Scientist: How does a nanobody grip a surface where greasy side chains lie among glutamines, arginine and strand backbone, without stranding polar groups away from water? The target is NirD, the small subunit of nitrite reductase from Sulfidibacter corallicola.

Target sequence: MSSAPRWQVVGHIDQIPLRGARVVQTPLGNIALFRAAVDRVYALEDRCPHRGGPLSEGLVHNGRVTCPLHQYVIELDTGEAVYPDEGCVTTYPVRLEEGRIEIDLTGSRQTEPSPSGCAV

Starting nanobody: QVQLVESGGGLVQAGDSLRVSCAGSGFDISYLTLGWFRQAPGKEREFVASISNDGSTYYADSVRGRFTISRDNAESMMYLQMNSLKPEDTAVYYCAAGYVLQGARFPASAANYWGQGTQVTVSS

Co-folded model of the target and the binder:
């Protein structure tokens, strides 16, 4: 392995309340880790697409988060606003290894469209 | 190159105070959670204290009320003030840094960077 690892541990899933979120500050910005189910975590830019409010403070439900400022609903797996709202937030790769939450902080922002993700 | 270097360890008597320091170089520590861990001979490394980048602090129960963690991001320094030291505090003390969830204590598995350790010995 000649380069820095792509996956960095940021904590353990038990540190995130069920149907809640915790934030990690990085040089890429604040990243919200949402615990949507006992063993399901999503990593999104902690910024609501409408006015930039902290998405991490939103209500988590059914694989979605409702932004606290204007009730935009964002799909956690894609970062896209639920129709009829528009906009999206960057998602980051995340995985669980024996309860440890790992995210990929070494990837560049994607500039290409994604069928299920937010274009940047 | 990222480095963490501890200093300030030594031999003290029970009841004494000691301050250990951790100097960071090669990175901007303001994005990092910083922490102290310790390892006594024959034991696993254990959490002592951590301080997140928002200033929130966490302590192991065995040191609560006696130890105080602090950070100085401008000088790239972290400190552990250890008061009312006991022989049970004897260990190698390691500083650590990582990108850690805010609102949580620093798990050792999230430490991306470790210092080499400084010995603290507390005699009765």
């Amino acid at each position: 392995m000649s380069s820095a690892p792509r996956w960095q541990v940021v904590g353990h899933i038990d540190q995130i309340p069920l149907r809640g979120a915790r934030v990690v500050q990085t040089p890429l910005g604040n990243i919200a880790l949402f615990r949507a189910a006992v063993d399901r975590v999503y990593a999104l830019e902690d910024r609501c697409p409408h006015r930039g409010g902290p998405l991490s403070e939103g209500l988590v439900h059914n694989g979605r988060v409702t932004c606290p400022l204007h009730q935009y609903v964002i799909e956690l797996d894609t970062g896209e606003a639920v129709y009829p709202d528009e906009g999206c937030v960057t998602t980051y790769p995340v995985r669980l290894e024996e309860g440890r939450i790992e995210i990929d902080l070494t990837g560049s922002r994607q500039t290409e469209p994604s069928p299920s993700g937010c274009a940047v | 190159q990222v480095q963490l270097v501890e200093s300030g360890g030594g031999l003290v008597q029970a009841g004494d105070s000691l301050r250990v320091s951790c100097a960071g170089s090669g990175f901007d520590i303001s994005y990092l959670t910083l922490g102290w861990f310790r390892q006594a001979p024959g034991k696993e490394r254990e959490f002592v204290a951590s301080i997140s980048n928002d200033g929130s602090t966490y302590y192991a129960d065995s040191v609560r009320g006696r130890f105080t963690i602090s950070r100085d991001n401008a000088e790239s320094m972290m400190y552990l003030q250890m008061n009312s030291l006991k022989p049970e505090d004897t260990a190698v003390y390691y500083c650590a840094a990582g990108y850690v969830l805010q609102g949580a204590r620093f798990p050792a598995s999230a430490a991306n960077y470790w210092g080499q350790g400084t010995q603290v010995t507390v005699s009765s």

Colleague: The structures and outcomes here are all computed predictions, not measurements. Numbering runs sequentially along each chain, with no antibody scheme. The binder starts out meeting NirD mostly through CDR3, with Y31 of CDR1 and N53 of CDR2 at the target's Q25 to P27 stretch. Each mutant is compared with the baseline, the best design so far.

Scientist: How does L to I at position 101 in CDR3 change predicted affinity?

Colleague: It probably leaves it unchanged, so leucine stays. L101 lies against the target's V10, G11, I16, R22 and L33, and makes a backbone hydrogen bond with V10. Isoleucine preserves all that and adds V24. This largely nonpolar patch seems to accept either shape.

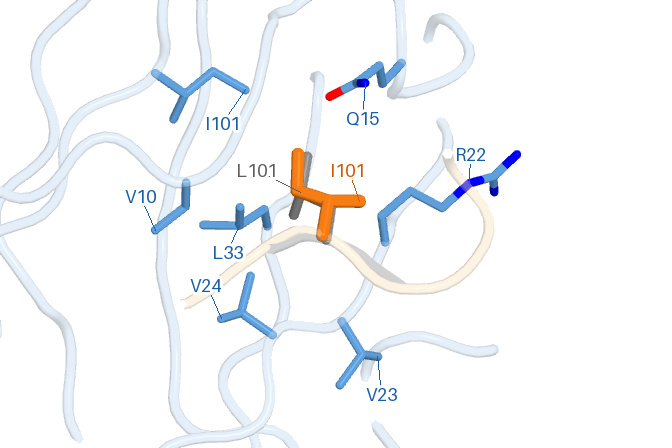
L to I at 101 near target V10, V24 and L33, with the old side chain gray, the new one orange and target residues blue. These views use one predicted model apiece and draw its polar contacts as dashes; the description keeps to bonds found in a majority of the models.

Scientist: Is the mutant with L to A at position 101 expected to bind more tightly?

Colleague: No, less tightly. Alanine keeps the backbone bond to the target's V10 but loses leucine's side-chain packing. I infer that the position needs bulk to cover the patch.

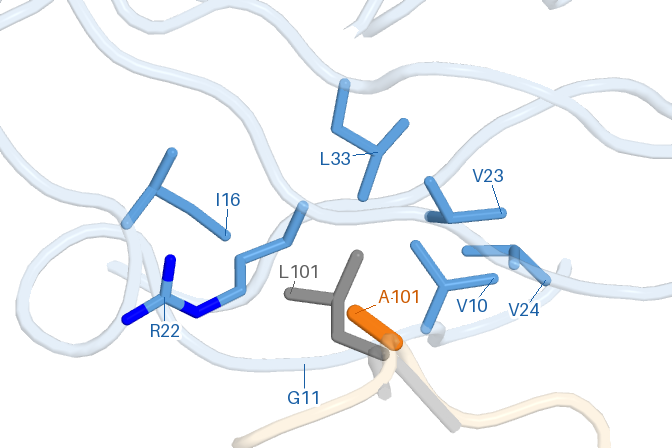
L to A at 101 near target V10, I16 and L33.

Scientist: Say what I to F at position 29, with A to R at position 104, does to the modelled interaction.

Colleague: The pair loosens it. Residue 29 in CDR1 has no steady target contact either way. In CDR3, A104 rested on the target's Q15, whereas arginine sits near the like charge of target R22. The binder's L101 shifts toward Q15, losing I16 and V10, backbone bond included, while its N112 gains Q8 and V9. Repulsion may displace the loop, though neither substitution is isolated.

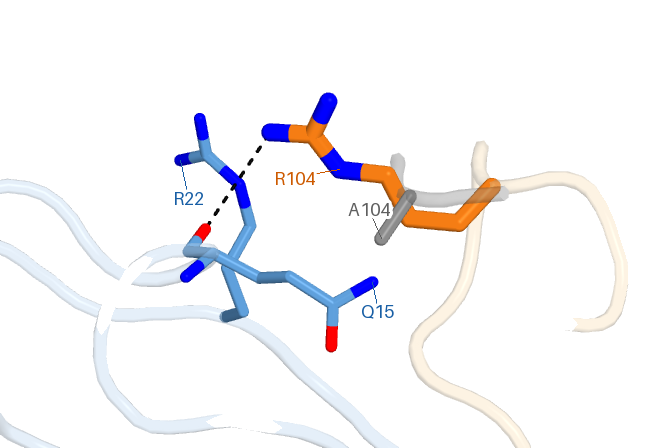
A to R at 104 with target Q15 and R22.

Scientist: Does Y to F at position 31 improve complementarity in the prediction?

Colleague: No, predicted binding is unchanged, and tyrosine stays. Phenylalanine still covers the target's T26 and P27 and also touches Q25, so the hydroxyl appears dispensable.

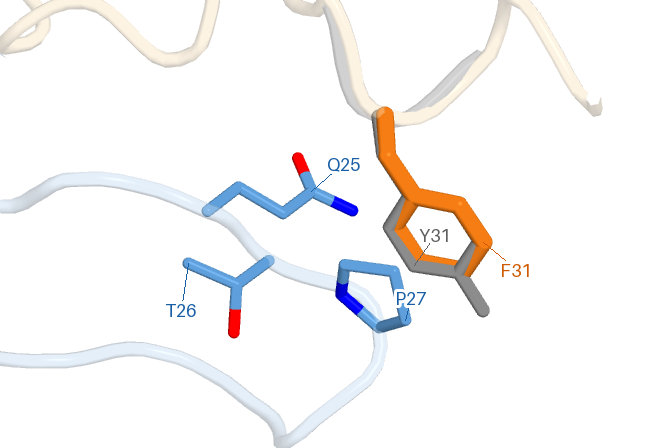
Y to F at 31 with target Q25, T26 and P27.

Scientist: Tell me what Y to V at position 99 in CDR3 does to computed affinity.

Colleague: It lowers it. Tyrosine reaches the target's T26, P27 and L105, while valine touches only V24. A short branched side chain apparently cannot span the surface that the ring covers.

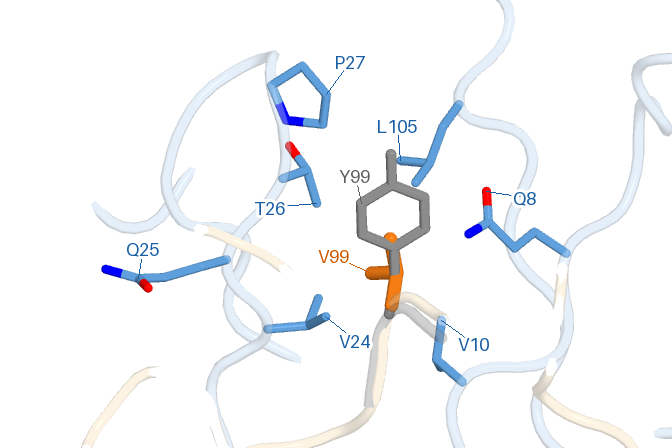
Y to V at 99 near target V24, T26, P27 and L105.

Scientist: Is L to Y at position 101, with G to N at position 103, predicted to strengthen or weaken binding?

Colleague: It is predicted to weaken it greatly. The mutant has no reliable docked position, so its contacts can't be read. Tyrosine might push a hydroxyl into leucine's greasy site. G103 had no steady contact, but replacing glycine could restrict how CDR3 bends.

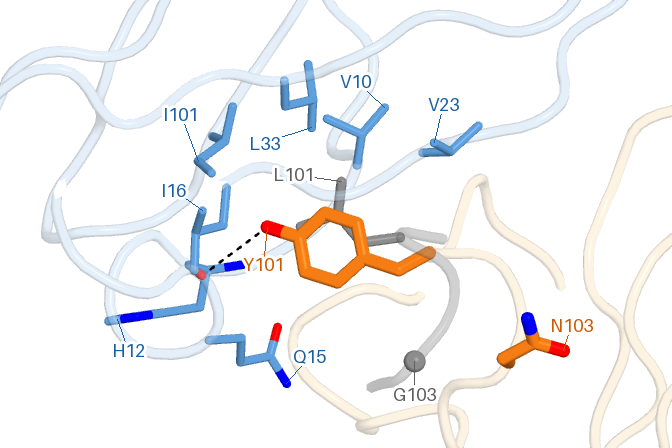
L to Y at 101 and G to N at 103 near target V10, I16 and L33.

Scientist: How do Y to W at position 99 and L to Y at position 101 together change predicted affinity?

Colleague: They probably lower it sharply, and the placement on NirD is again uncertain. Both substitutions enlarge side chains already pressed against the target, so crowding is plausible. Tyrosine at 101 recurs from the previous mutant, but tryptophan may contribute too.

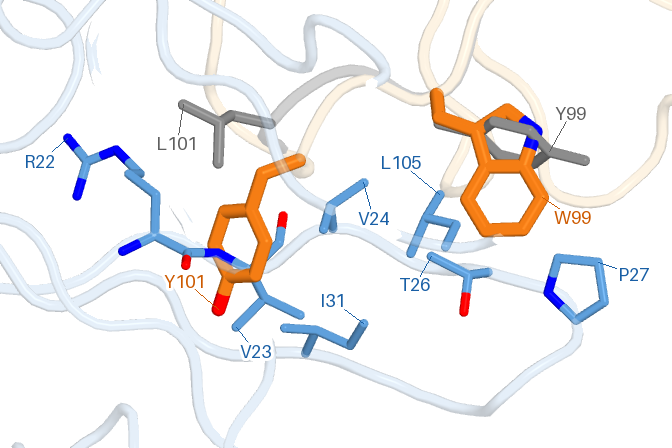
Y to W at 99 and L to Y at 101, laid onto the baseline pose near target R22, V24, P27 and L105.

Scientist: With S to R at position 30 in CDR1, is the mutant expected to bind more tightly?

Colleague: No, about as tightly, so serine stays. It only grazed the target's Q25, and arginine finds no lasting partner. The binder's Q102 also loses its packing against target V23, at no evident cost.

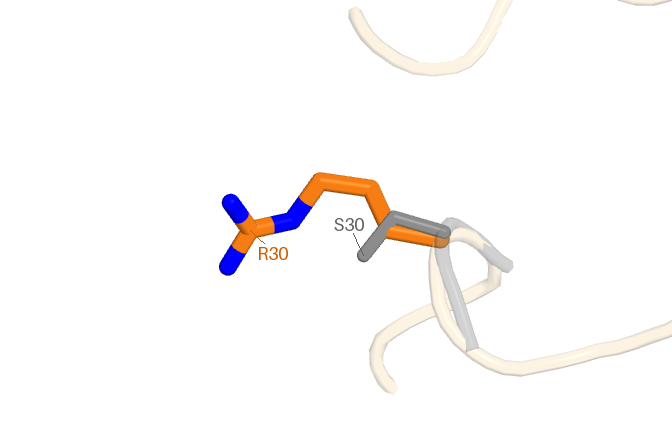
S to R at 30, with no target residue close enough to draw.

Scientist: What do L to F at position 101 and A to T at position 110, both in CDR3, do to the modelled interaction?

Colleague: They tighten it, and this mutant becomes the baseline. F101 keeps leucine's packing partners and adds the target's Q15, though the backbone bond to V10 goes. T110 keeps target V9 and trades V10 for G11 and H12. The binder's Y99 gains V10 and V24, while its N53 loses packing on Q25 and its A104 leaves Q15. Fuller coverage of the nonpolar surface may explain the gain, but the credit belongs to the pair.

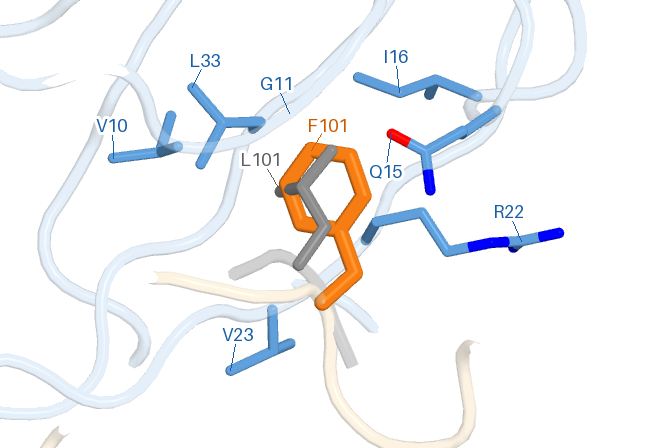
L to F at 101 near target V10, Q15, I16 and L33.

Scientist: Does A to E at position 108 in CDR3 improve predicted complementarity?

Colleague: No, computed binding is unchanged, and alanine is kept. Neither residue steadily touches NirD, so the new charge presumably stays in water.

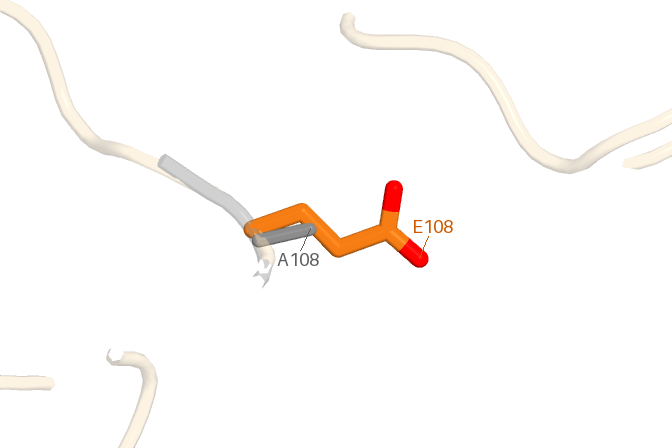
A to E at 108, with no target residue close enough to draw.

Scientist: Tell me what Y to K at position 99, with F to Y at position 101, does to computed affinity.

Colleague: It lowers it greatly, leaving no trustworthy pose. In the baseline, Y99 spans the target's Q8, V10, V24, T26, P27 and L105. Lysine offers that mostly nonpolar surface a charge in place of a ring, while tyrosine adds a hydroxyl at the neighboring patch. Either could be costly to take out of water.

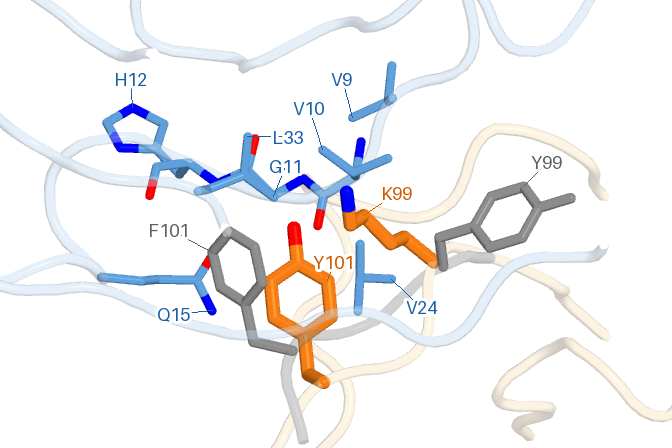
Y to K at 99 and F to Y at 101, laid onto the baseline pose near target V10, V24 and L33.

Scientist: Are Y to R at position 99 and Y to F at position 113 predicted to strengthen or weaken binding?

Colleague: They are predicted to weaken it severely, with no clear docking arrangement. Arginine puts a charge where the ring of Y99 sat. Y113, at the end of CDR3, hydrogen-bonds to the target's Q8, and phenylalanine lacks the hydroxyl for that. The effects can't be separated.

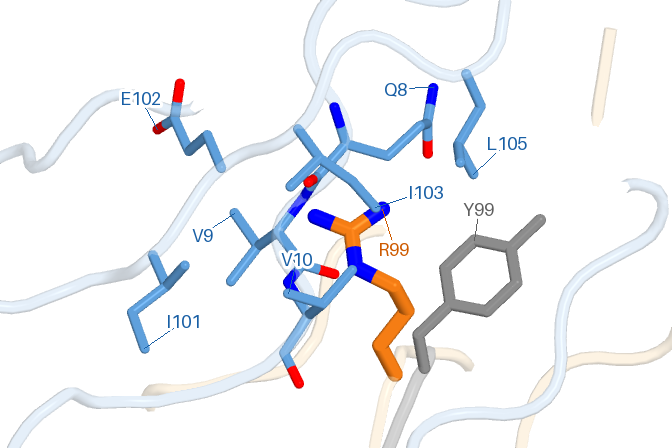
Y to R at 99, laid onto the baseline pose near target Q8, V10 and L105.

Scientist: How does Q to E at position 102 in CDR3 change predicted affinity?

Colleague: It probably leaves it about the same, so glutamine remains. Both residues lean on the target's V23 and hydrogen-bond with it backbone to backbone, which likely explains why swapping amide for acid matters little.

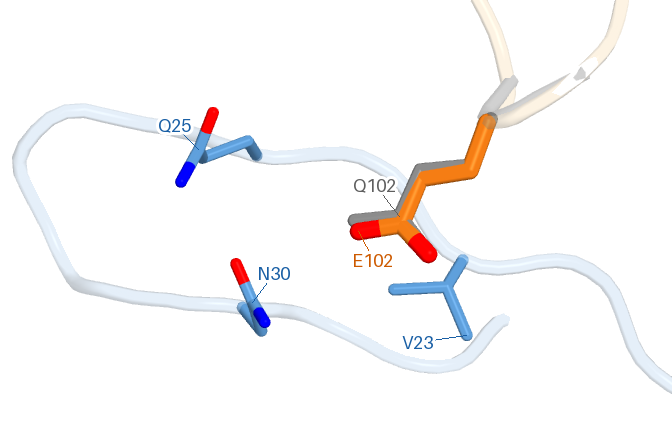
Q to E at 102 with target V23, Q25 and N30.

Scientist: Take N to D at position 53 with Y to N at position 99. Is that mutant expected to bind more tightly?

Colleague: No, far less tightly, and it finds no convincing position on NirD. N53 hydrogen-bonded to the target's Q25, and aspartate cannot donate such a bond as asparagine can. At 99, a small polar side chain replaces the broad ring. That fits the earlier result with valine, although aspartate may share the blame.

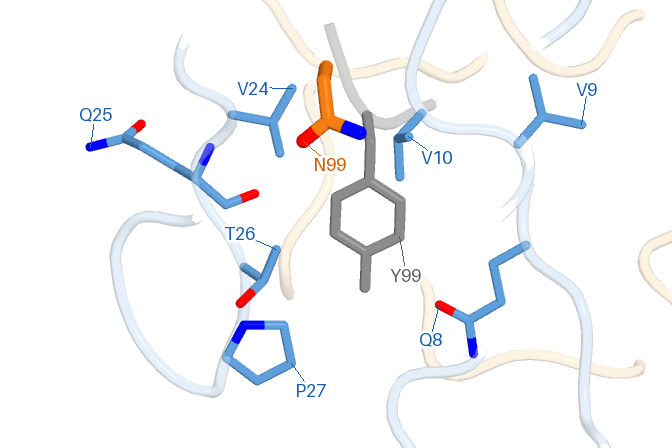
Y to N at 99 near target V10, V24, T26 and P27.

Scientist: Say what Y to I at position 31 does to the modelled interaction.

Colleague: Nothing notable; it holds, and the baseline stands. Isoleucine gives up the target's T26 but stays on P27, suggesting that an aromatic ring is optional here.

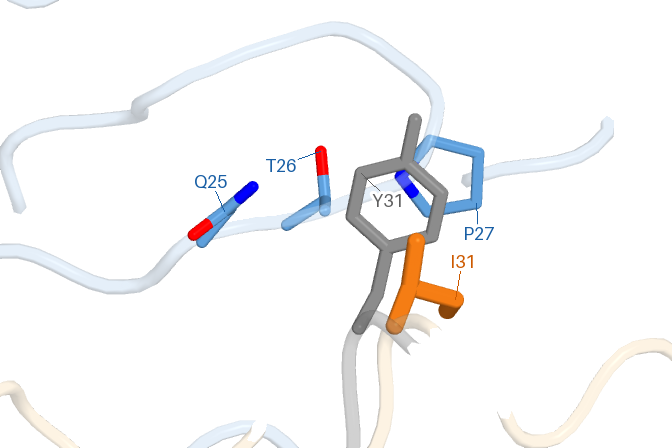
Y to I at 31 with target Q25, T26 and P27.

Scientist: Do Y to R at position 31 and S to Y at position 109 improve predicted complementarity?

Colleague: No, predicted binding worsens greatly. R31 still lies along the target's T26 and P27. In CDR3, S109 only brushed target R100, whereas tyrosine presses on G11, H12 and R100. The binder's N53 regains packing on Q25, but its Y99 loses V10 and V24, and its T110 loses V9. The added bulk may pry CDR3 away, though a cost from arginine can't be excluded.

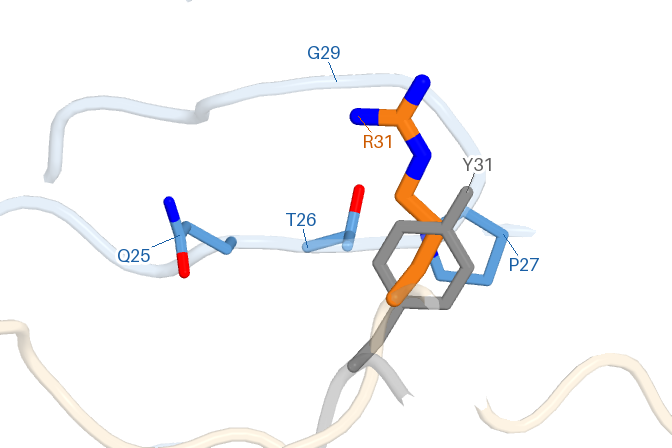
Y to R at 31 near target Q25, T26 and P27.

Scientist: Tell me what Y to P at position 31 does to computed affinity.

Colleague: It leaves it essentially unchanged, so tyrosine stays. Like isoleucine, proline touches only the target's P27. Modest nonpolar contact seems sufficient, and CDR1 apparently tolerates the constrained backbone.

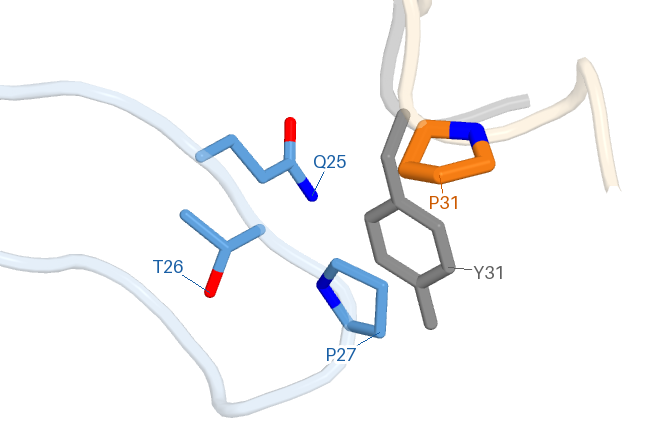
Y to P at 31 with target Q25, T26 and P27.

Scientist: Is P to L at position 107 in CDR3 predicted to strengthen or weaken binding?

Colleague: It is predicted to strengthen it, and leucine is carried forward. Proline hardly reached the target's Q15, while leucine settles against it. The longer side chain probably covers the carbon portion of that glutamine, and removing proline may also let the loop relax.

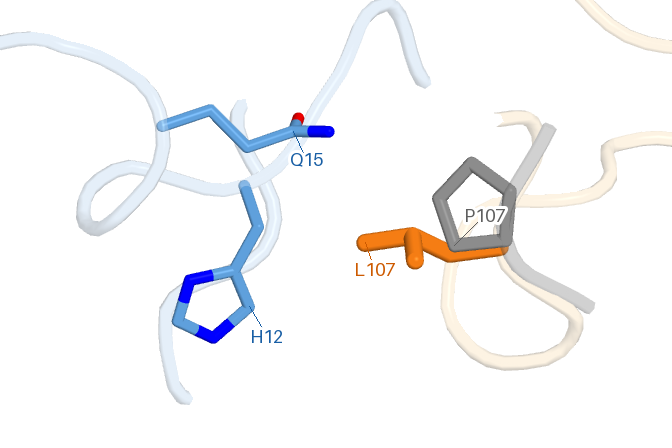
P to L at 107 with target H12 and Q15.

Scientist: Which design is best overall?

Colleague: The one combining L to F at position 101, P to L at position 107 and A to T at position 110. Its modelled interface is confident, and it is predicted to bind far better than the start.

Final nanobody: QVQLVESGGGLVQAGDSLRVSCAGSGFDISYLTLGWFRQAPGKEREFVASISNDGSTYYADSVRGRFTISRDNAESMMYLQMNSLKPEDTAVYYCAAGYVFQGARFLASTANYWGQGTQVTVSS

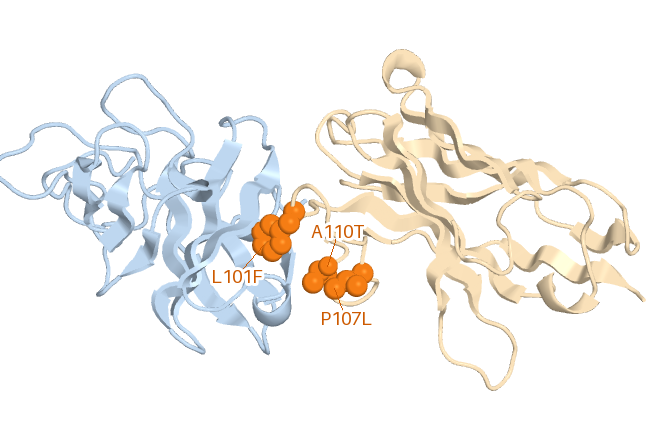
The final complex, with NirD pale blue, the nanobody pale orange and the changed side chains as orange spheres.

Scientist: So what does this target want from a binder?

Colleague: The predictions favor broad nonpolar coverage from CDR3. Binder position 99 does best with tyrosine, spanning the target's V10, V24, P27 and L105. Position 101 wants a sizeable hydrophobic side chain against target V10, I16 and L33: leucine or isoleucine serves, and phenylalanine does better when paired with threonine at 110. Leucine at 107 extends the coverage to target Q15.

Around that core, the favored design has hydrogen bonds from binder N53 to target Q25, from the Q102 backbone to target V23, from N112 to target Q8 and V9, and from Y113 to target Q8. Binder position 31 accepts varied nonpolar side chains, and the charges tried at 30, 102 and 108 make little difference.

The predictions argue against shrinking binder residue 99 or 101. They also disfavor tryptophan or charged or small polar residues at 99, tyrosine at 101, arginine at 104 beside target R22, and arginine at 31 with tyrosine at 109, though these warnings all come from paired substitutions.